# Mutating an antibody Fv against a bacterial globin

The target is a globin from Alphaproteobacteria: MSDETITLYEAIGGDATVKALTRRFYELMDTLPEAAHCRAVHPPDLSGSEEKFYDYMTGYLGGPPIYMQKRGHPMLRRRHFVAEIGPLERDEWLLCFRRALDETVAHRKLRELIWPPIEKLAFHMQNKE

The starting antibody Fv, with each chain numbered sequentially: VH: QVQLQQSGPRLVRPSQTLSLTCAISGDSLFSGQIYWSWIRQSPSRGLEWLGRTYPFFDGIDDYAVSVKSRITVNPDTSRNQFTLQLNSVTPEDTALYYCARTDLAYRPGGYDFDYWGQGTLVTVSS VL: QSALTQPASVSGSPGQSITISCTGTSSDIGGNDYVSWYQQHPDKAPKVLLYEVSKRPSGVSSRFSGSKSGNTASLTISGLQAEDQADYHCSSRANSFTYVFGGGTKLTVL

Structure prediction before any mutation:
Amino acid sequence: MSDETITLYEAIGGDATVKALTRRFYELMDTLPEAAHCRAVHPPDLSGSEEKFYDYMTGYLGGPPIYMQKRGHPMLRRRHFVAEIGPLERDEWLLCFRRALDETVAHRKLRELIWPPIEKLAFHMQNKE
Amino acid sequence: QVQLQQSGPRLVRPSQTLSLTCAISGDSLFSGQIYWSWIRQSPSRGLEWLGRTYPFFDGIDDYAVSVKSRITVNPDTSRNQFTLQLNSVTPEDTALYYCARTDLAYRPGGYDFDYWGQGTLVTVSS
Amino acid sequence: QSALTQPASVSGSPGQSITISCTGTSSDIGGNDYVSWYQQHPDKAPKVLLYEVSKRPSGVSSRFSGSKSGNTASLTISGLQAEDQADYHCSSRANSFTYVFGGGTKLTVL
Repeated sequence: MSDETITLYEAIGGDATVKALTRRFYELMDTLPEAAHCRAVHPPDLSGSEEKFYDYMTGYLGGPPIYMQKRGHPMLRRRHFVAEIGPLERDEWLLCFRRALDETVAHRKLRELIWPPIEKLAFHMQNKE
Repeated sequence: QVQLQQSGPRLVRPSQTLSLTCAISGDSLFSGQIYWSWIRQSPSRGLEWLGRTYPFFDGIDDYAVSVKSRITVNPDTSRNQFTLQLNSVTPEDTALYYCARTDLAYRPGGYDFDYWGQGTLVTVSS
Repeated sequence: QSALTQPASVSGSPGQSITISCTGTSSDIGGNDYVSWYQQHPDKAPKVLLYEVSKRPSGVSSRFSGSKSGNTASLTISGLQAEDQADYHCSSRANSFTYVFGGGTKLTVL
């Protein structure tokens, strides 16, 4: 009978997997024609966005709270309301995340745990239309 | 060592707002994969989940349909606590109110309501 | 107006086995495996007994077991003991973000 508890972060492969996920996510955003509207609302250099998202995803998955340690409380809605995020940007963002998730997290059950809160977050961040 | 300590009034008049606070020790309100809920219990209805807050995704809260029009759950990260506000109460809102935690960070698949507050009996009466 | 249906009461003698049912719909019990059972003694907060249908937290006796078939989850208590006399509640996620409880079952050990 196992009593051991592990985080989602540990279960998907820890730091290596979160790095792969966030790297792939921004590669897709930078290269997919289907993500052009989402790409357009990001800075020309995605490395800053990638670093912030890696830090945030690490905490989201139950890993070290790096985002808060570096940047304080992540008031995401307030910080994102200056950019126009409509249904196109949202859907393209989710497309990139879905593909990156499918490619980097092997276990279907773990992907099913990660996805619904992320999808809900993306809809919540929409501020146009 | 996680503890949830509740506080708030025990008597509220009809049409007023019920407000309760849940203070957290041994854990952080702002943690990935951890959700914070309010649940109430009455002899006639048993346990009833009211709503939750997920401070990690600021502004993403979920509420039971039965109270959605009257309820707000507010996190206060600076005080490591969260509150219940239930507006326009009636005697049917008389119940034993609990706060509770759901910790998904340590087990894939969820471990719903693993810690509970001590309970606060709230009577709604004139 | 419980979303999940439990018998109001059950009883058994020491040493016997009893089963408490919890029936919902395809939207909750039938639609996911996030079904939990809680034991509640008088004047105490509920305590988790089983999660994910049949899993036991550390410290919960193997006398408590759970199963699910279709829209009905079941808690079975074998080898009844006097301290098992308590209220038992089931819950299910209704979707990824919301929860429903049963009306509760009072177990009397005679």

All structures and binding changes described here are computational predictions, not experimental observations.

## Candidate 1

Provided heavy-chain F30Y and light-chain F97H are present, the binder's hold on the target is predicted to loosen. In the starting design, our first template, heavy-chain F30 rests against target M68, H73 and P74, while light-chain F97 covers target P116, P117 and K120. Both mutations add polarity, which may suit these proline-containing patches poorly. The mutant cannot be placed reliably, so its contacts are unknown, and the template stays.

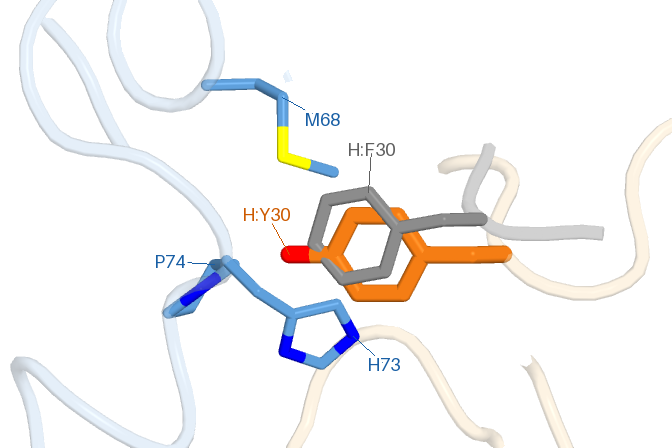
Heavy-chain F30Y, with the old side chain gray, the new one orange, and target M68, H73 and P74 blue. In every panel, a dashed line is a polar contact in that particular model; the discussion ignores those that don't recur across predictions.

## Candidate 2

As for heavy-chain Y106F with light-chain F97M, the modelled binder ends up binding far worse than the template. Heavy-chain Y106 lies against target T5 and T7 and shares a backbone hydrogen bond with target I6. Phenylalanine removes its hydroxyl, while methionine replaces the light-chain ring that faces the target's prolines. With no dependable structure, either loss could be responsible, and both mutations are dropped.

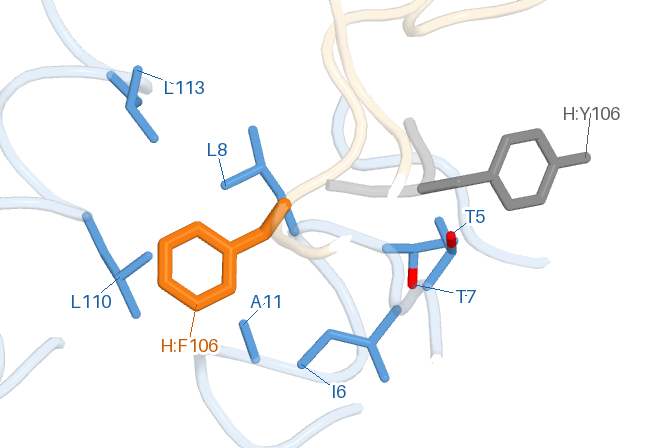
Heavy-chain Y106F, laid onto the template's pose, near target T5, I6 and T7.

## Candidate 3

The variant with heavy-chain Q33R and F57L is expected to bind far less avidly than the template. Heavy-chain Q33 hydrogen-bonds to the backbone of target Y60 and touches target L61; heavy-chain F57 sits among target Y56, Y60, P117, I118 and L121. Adding charge and removing a ring could both hurt in such hydrophobic surroundings, though the new geometry is uncertain. Neither mutation is kept.

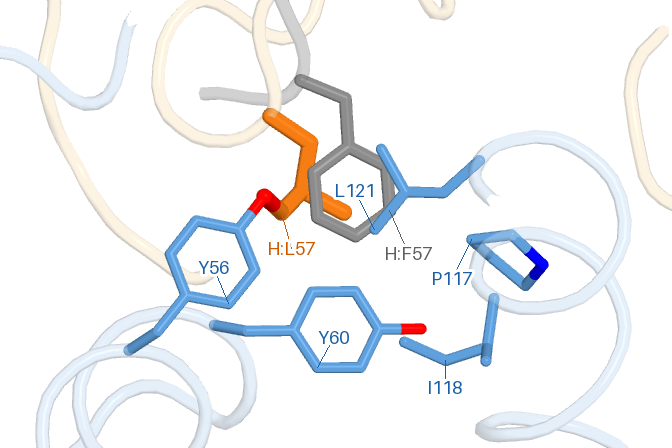
Heavy-chain F57L among target Y56, Y60, P117, I118 and L121.

## Candidate 4

Heavy-chain F57Y is evaluated for its effect on binding, and the prediction is unfavorable. The only addition is a hydroxyl on the ring that occupies the target's hydrophobic pocket. No trustworthy placement emerges, but a reasonable inference is that the hydroxyl lacks room or a hydrogen-bond partner to repay its lost water. The template keeps phenylalanine.

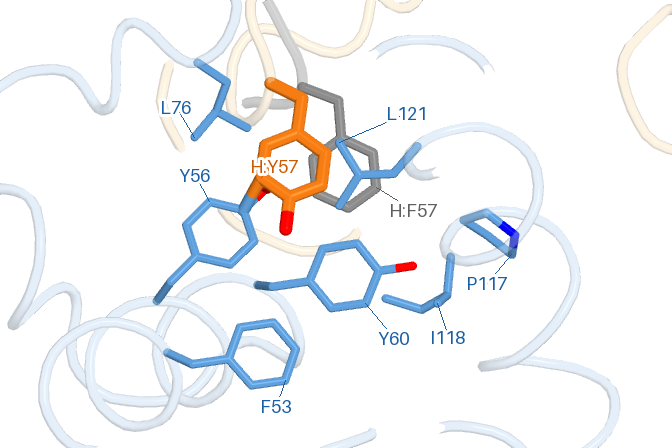
Heavy-chain F57Y with target residues including F53, Y56, Y60 and L121.

## Candidate 5

With heavy-chain F56E and G109Y present, the predicted hold loosens greatly. Heavy-chain F56 lies against target Y56, G59 and Y60, and its backbone hydrogen-bonds to target Y56. Glutamate would offer that aromatic surface a charge in place of a ring. Heavy-chain G109 only grazes target L113, and tyrosine adds considerable bulk there. The complex is too uncertain to separate these effects, and both mutations are discarded.

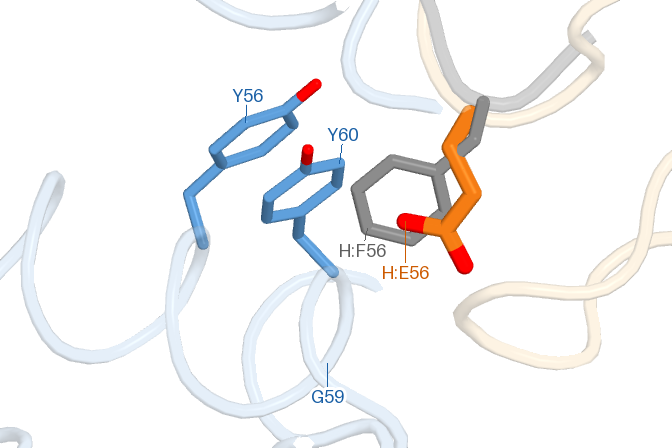
Heavy-chain F56E beside target Y56, G59 and Y60.

## Candidate 6

As for heavy-chain G109K with light-chain R56G, predicted binding ends up worse. Lysine could bring a positive charge close to target K109. Light-chain R56 has no persistent target contact, although glycine might make its loop floppier. Both explanations are tentative because the mutant's position is unresolved. The template is unchanged.

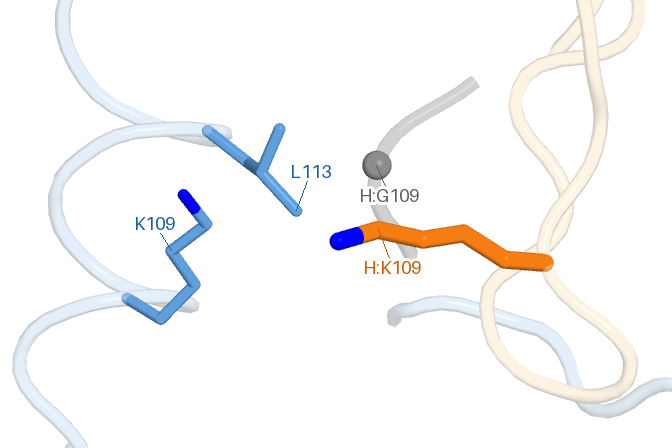
Heavy-chain G109K, laid onto the template's pose, near target K109 and L113.

## Candidate 7

The variant with heavy-chain Y54F and A105F is predicted to bind more avidly than the template. Heavy-chain residue 54, in CDR-H2, leans on target Y60 with or without its hydroxyl. Heavy-chain residue 105, in CDR-H3, only skims target I6, T7 and L8, even as phenylalanine. These unchanged contacts do not explain the gain. Both mutations enter the new template.

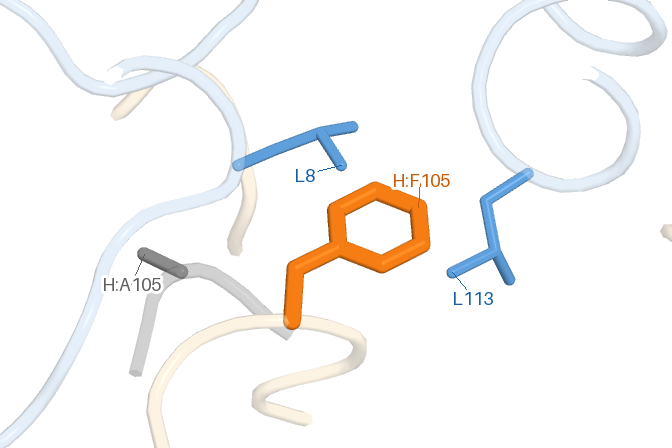
Heavy-chain A105F near target L8 and L113, with the old binder laid onto the new pose.

## Candidate 8

Heavy-chain F57Y and I60L are evaluated together, and the computed effect on binding is strongly unfavorable. The hydroxyl returns to the pocket-filling ring, now alongside a change in branching at heavy-chain I60, which meets target K120, L121 and H124. Disturbing neighboring contacts may compound the cost, but there is no reliable structure to confirm it. Neither mutation is carried forward.

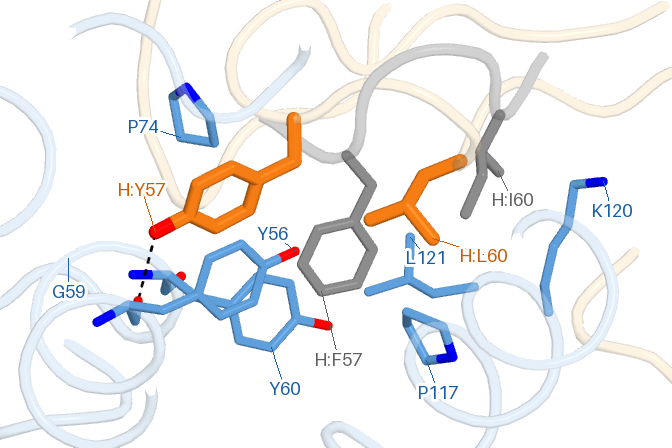
Heavy-chain F57Y and I60L with target residues including Y56, Y60, K120 and L121.

## Candidate 9

With heavy-chain F57L alone, the binder's hold is expected to loosen. Leucine still reaches target Y60, P117 and L121 but loses target Y56 and I118. Hydrophobicity alone seems insufficient: the broad, flat ring spans more of this pocket than leucine does. The template retains phenylalanine.

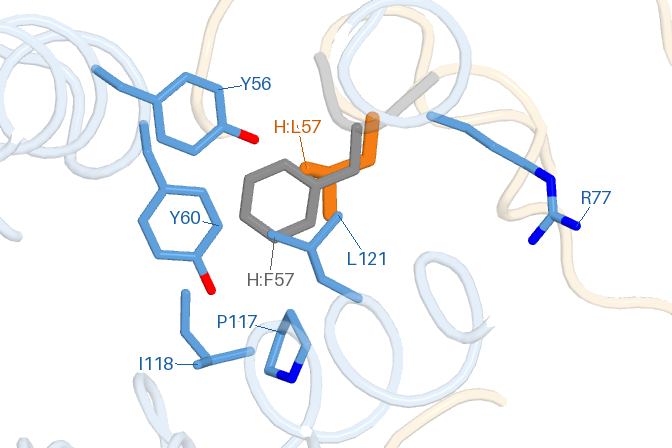
Heavy-chain F57L with target residues including Y56, Y60, I118 and L121.

## Candidate 10

As for heavy-chain Q33G with I60L, the modelled binder ends up binding worse. In the template, heavy-chain Q33 contacts target L8 and L61 and hydrogen-bonds to the backbone of target Y60; glycine merely brushes that tyrosine. Heavy-chain L60 keeps target K120 and H124 but loses target L121. Elsewhere, heavy-chain F105 gains target Y60, while light-chain S96 leaves target P116. Thinner hydrophobic packing plausibly explains the decline, and the template stands.

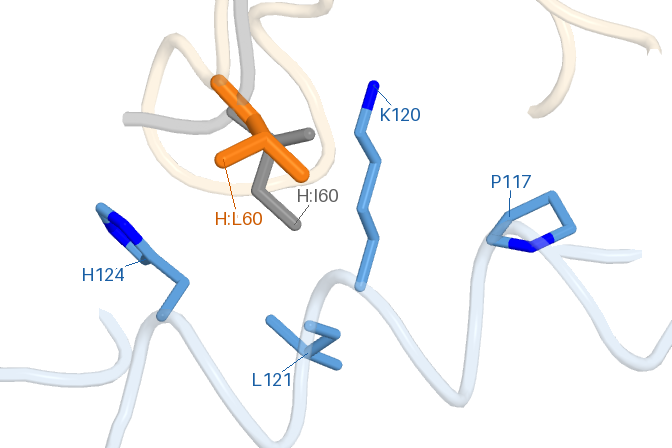
Heavy-chain I60L beside target P117, K120, L121 and H124.

## Candidate 11

The heavy-chain D61E variant is expected to bind about as well as the template. Both aspartate and glutamate make only glancing contact with target K120. The longer side chain preserves the charge and finds no new partner, which fits a neutral result. The template keeps aspartate.

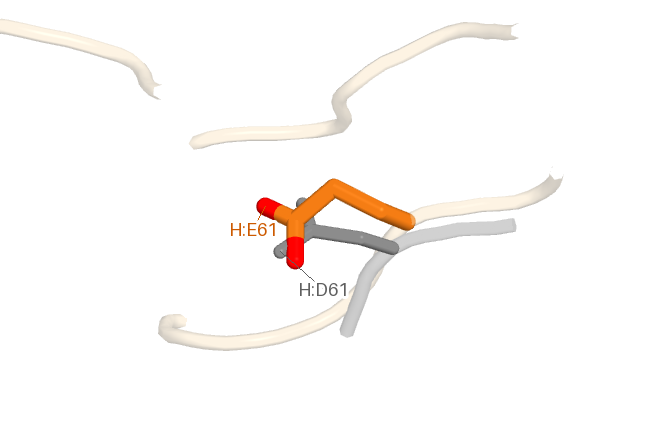
Heavy-chain D61E, with no target residue close enough to be drawn.

## Candidate 12

Heavy-chain Q33F is assessed for its effect on binding, and the prediction is strongly unfavorable. Phenylalanine might seem a good neighbor for target L8 and L61, but it cannot reproduce glutamine's side-chain hydrogen bond to the backbone of target Y60. Its rigid ring may also be too wide for the site, an inference made without a credible bound structure. The mutation is dropped.

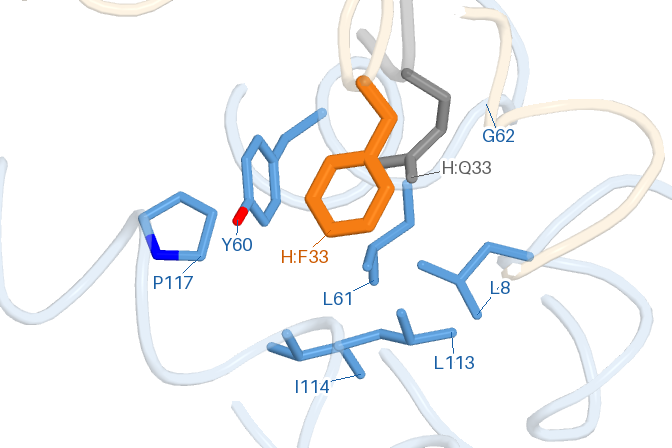
Heavy-chain Q33F with target residues including L8, Y60, L61 and L113.

## Candidate 13

Provided heavy-chain G32L is present, the predicted hold loosens sharply. This CDR-H1 glycine lies at the edge of contact with target G59 and Y60. Leucine could crowd the target backbone or disfavor a loop shape that glycine permits; the mutant's placement is too doubtful to say. Glycine stays in the template.

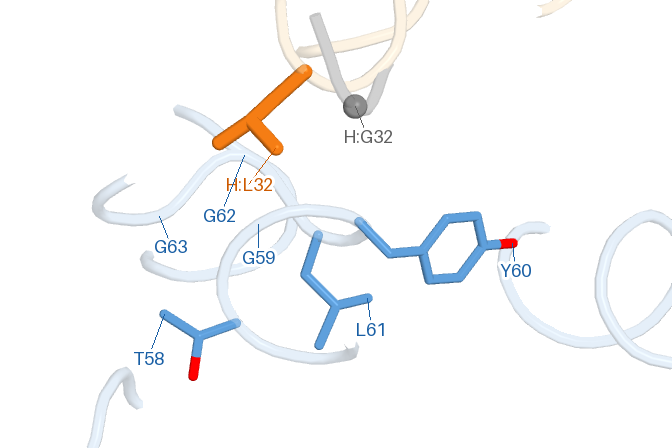
Heavy-chain G32L, laid onto the template's pose, near target G59, Y60 and L61.

## Candidate 14

As for heavy-chain F105A, predicted binding ends up better. Where phenylalanine only skims target I6, T7 and L8, the restored alanine forms a backbone-to-backbone hydrogen bond with target L8, perhaps because the smaller residue lets the loop settle closer. This becomes the template. It differs from the start only by heavy-chain Y54F, which therefore earns the credit for candidate 7's gain.

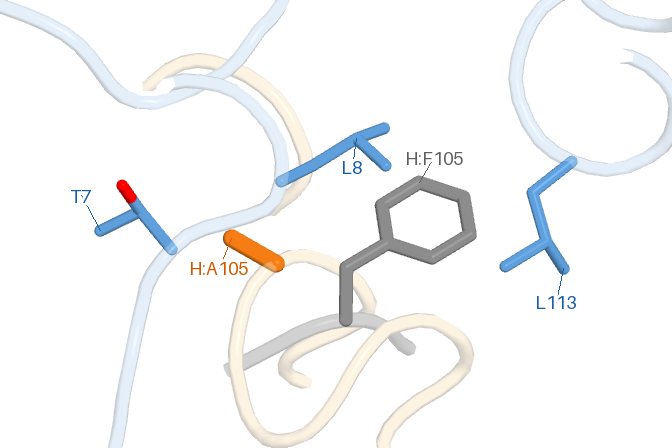
Heavy-chain F105A beside target T7, L8 and L113.

## Candidate 15

The variant with heavy-chain F30Y and Q33M is predicted to bind less avidly than the template. Heavy-chain Y30 keeps target M68 but loses target H73 and P74. Heavy-chain M33 preserves glutamine's contacts with target L8, Y60 and L61 and the backbone-to-backbone hydrogen bond with target Y60, but gives up the side-chain hydrogen bond. Either loss could matter, and the pair is not kept.

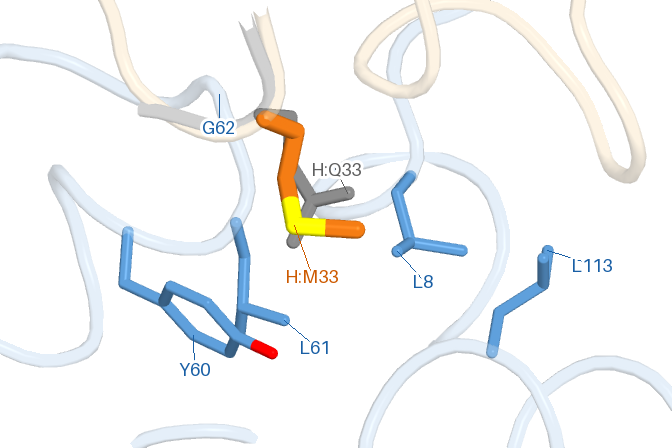
Heavy-chain Q33M with target L8, Y60, L61, G62 and L113.

## Candidate 16

Heavy-chain Q33M and Y106S are evaluated together, and the computed effect on binding is favorable. Methionine again sacrifices the side-chain hydrogen bond, but now reaches target L113 as well as L8, Y60 and L61. Heavy-chain Y106 rests on target T5, whereas serine only grazes target T5, I6 and T7. A flexible, nonpolar side chain plausibly suits the leucine cluster, and serine may ease its approach, but neither mutation is tested alone. Both join the template.

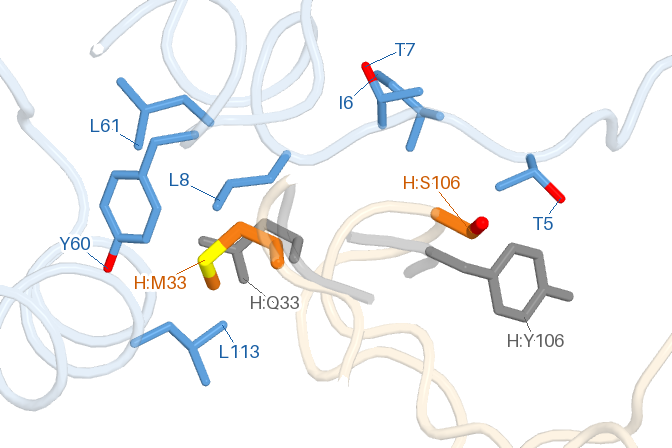
Heavy-chain Q33M and Y106S with target residues including T5, L8, Y60, L61 and L113.

## Candidate 17

With heavy-chain F57L and G109F present, the binder's hold is predicted to stay about the same. Leucine retains target Y56, Y60 and P117 but loses target I118 and L121. Heavy-chain F109 meets target K109 and L110, where glycine only brushes target L113. Heavy-chain M33 also loses target L61, and heavy-chain D58 its backbone hydrogen bond to target H124. The new ring may offset these losses, but the template stays.

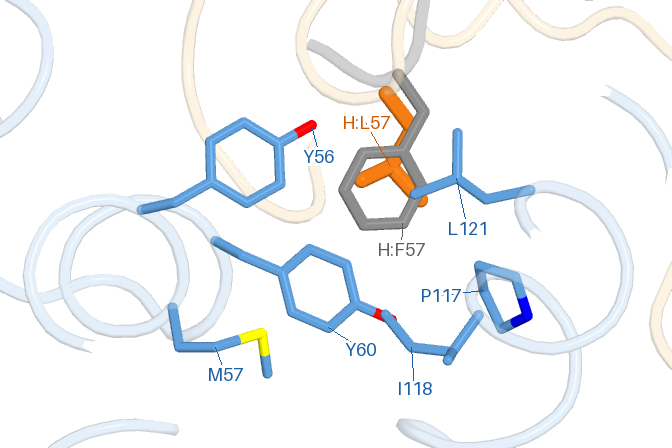
Heavy-chain F57L with target residues including Y56, Y60, P117, I118 and L121.

## The final design and what the target favors

The best design is candidate 16, which carries heavy-chain Q33M, Y54F and Y106S: VH: QVQLQQSGPRLVRPSQTLSLTCAISGDSLFSGMIYWSWIRQSPSRGLEWLGRTFPFFDGIDDYAVSVKSRITVNPDTSRNQFTLQLNSVTPEDTALYYCARTDLASRPGGYDFDYWGQGTLVTVSS VL: QSALTQPASVSGSPGQSITISCTGTSSDIGGNDYVSWYQQHPDKAPKVLLYEVSKRPSGVSSRFSGSKSGNTASLTISGLQAEDQADYHCSSRANSFTYVFGGGTKLTVL

It is predicted to bind far better than the start, with moderate confidence in the modelled interface.

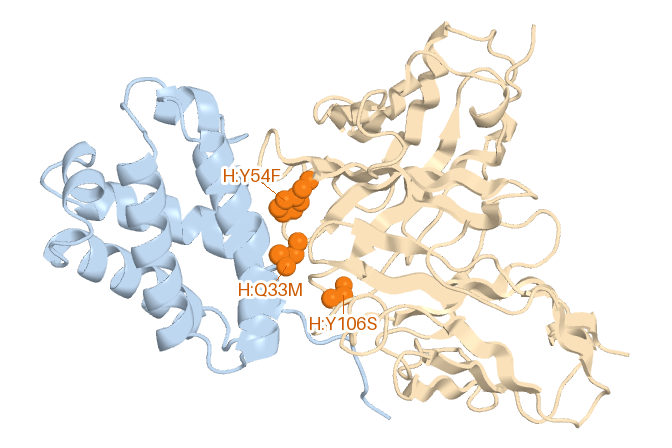
The final complex, with the target pale blue, the binder pale orange, and side chains that differ from the start as orange spheres.

The predictions favor a hydrophobic core around target Y60, built from phenylalanines at heavy-chain 54, 56 and 57. Heavy-chain 33 suits a slender, flexible side chain: glutamine, or methionine when paired with heavy-chain S106. Small residues are favored at heavy-chain 32 and 105, close to the target backbone.

Around this core, the predictions support keeping heavy-chain F30 against target M68, H73 and P74, heavy-chain I60 against target K120 and H124, and light-chain F97 against target P116 and K120, although that evidence comes from paired mutations. Acidic residues, never mutated here, add modelled salt bridges: heavy-chain D62 to target K120, and light-chain D33 and E52 to target K109.

The clearest things to avoid, by these predictions, are a hydroxyl or an uncompensated leucine at heavy-chain 57, phenylalanine at heavy-chain 33 or 105, and bulk at heavy-chain 32.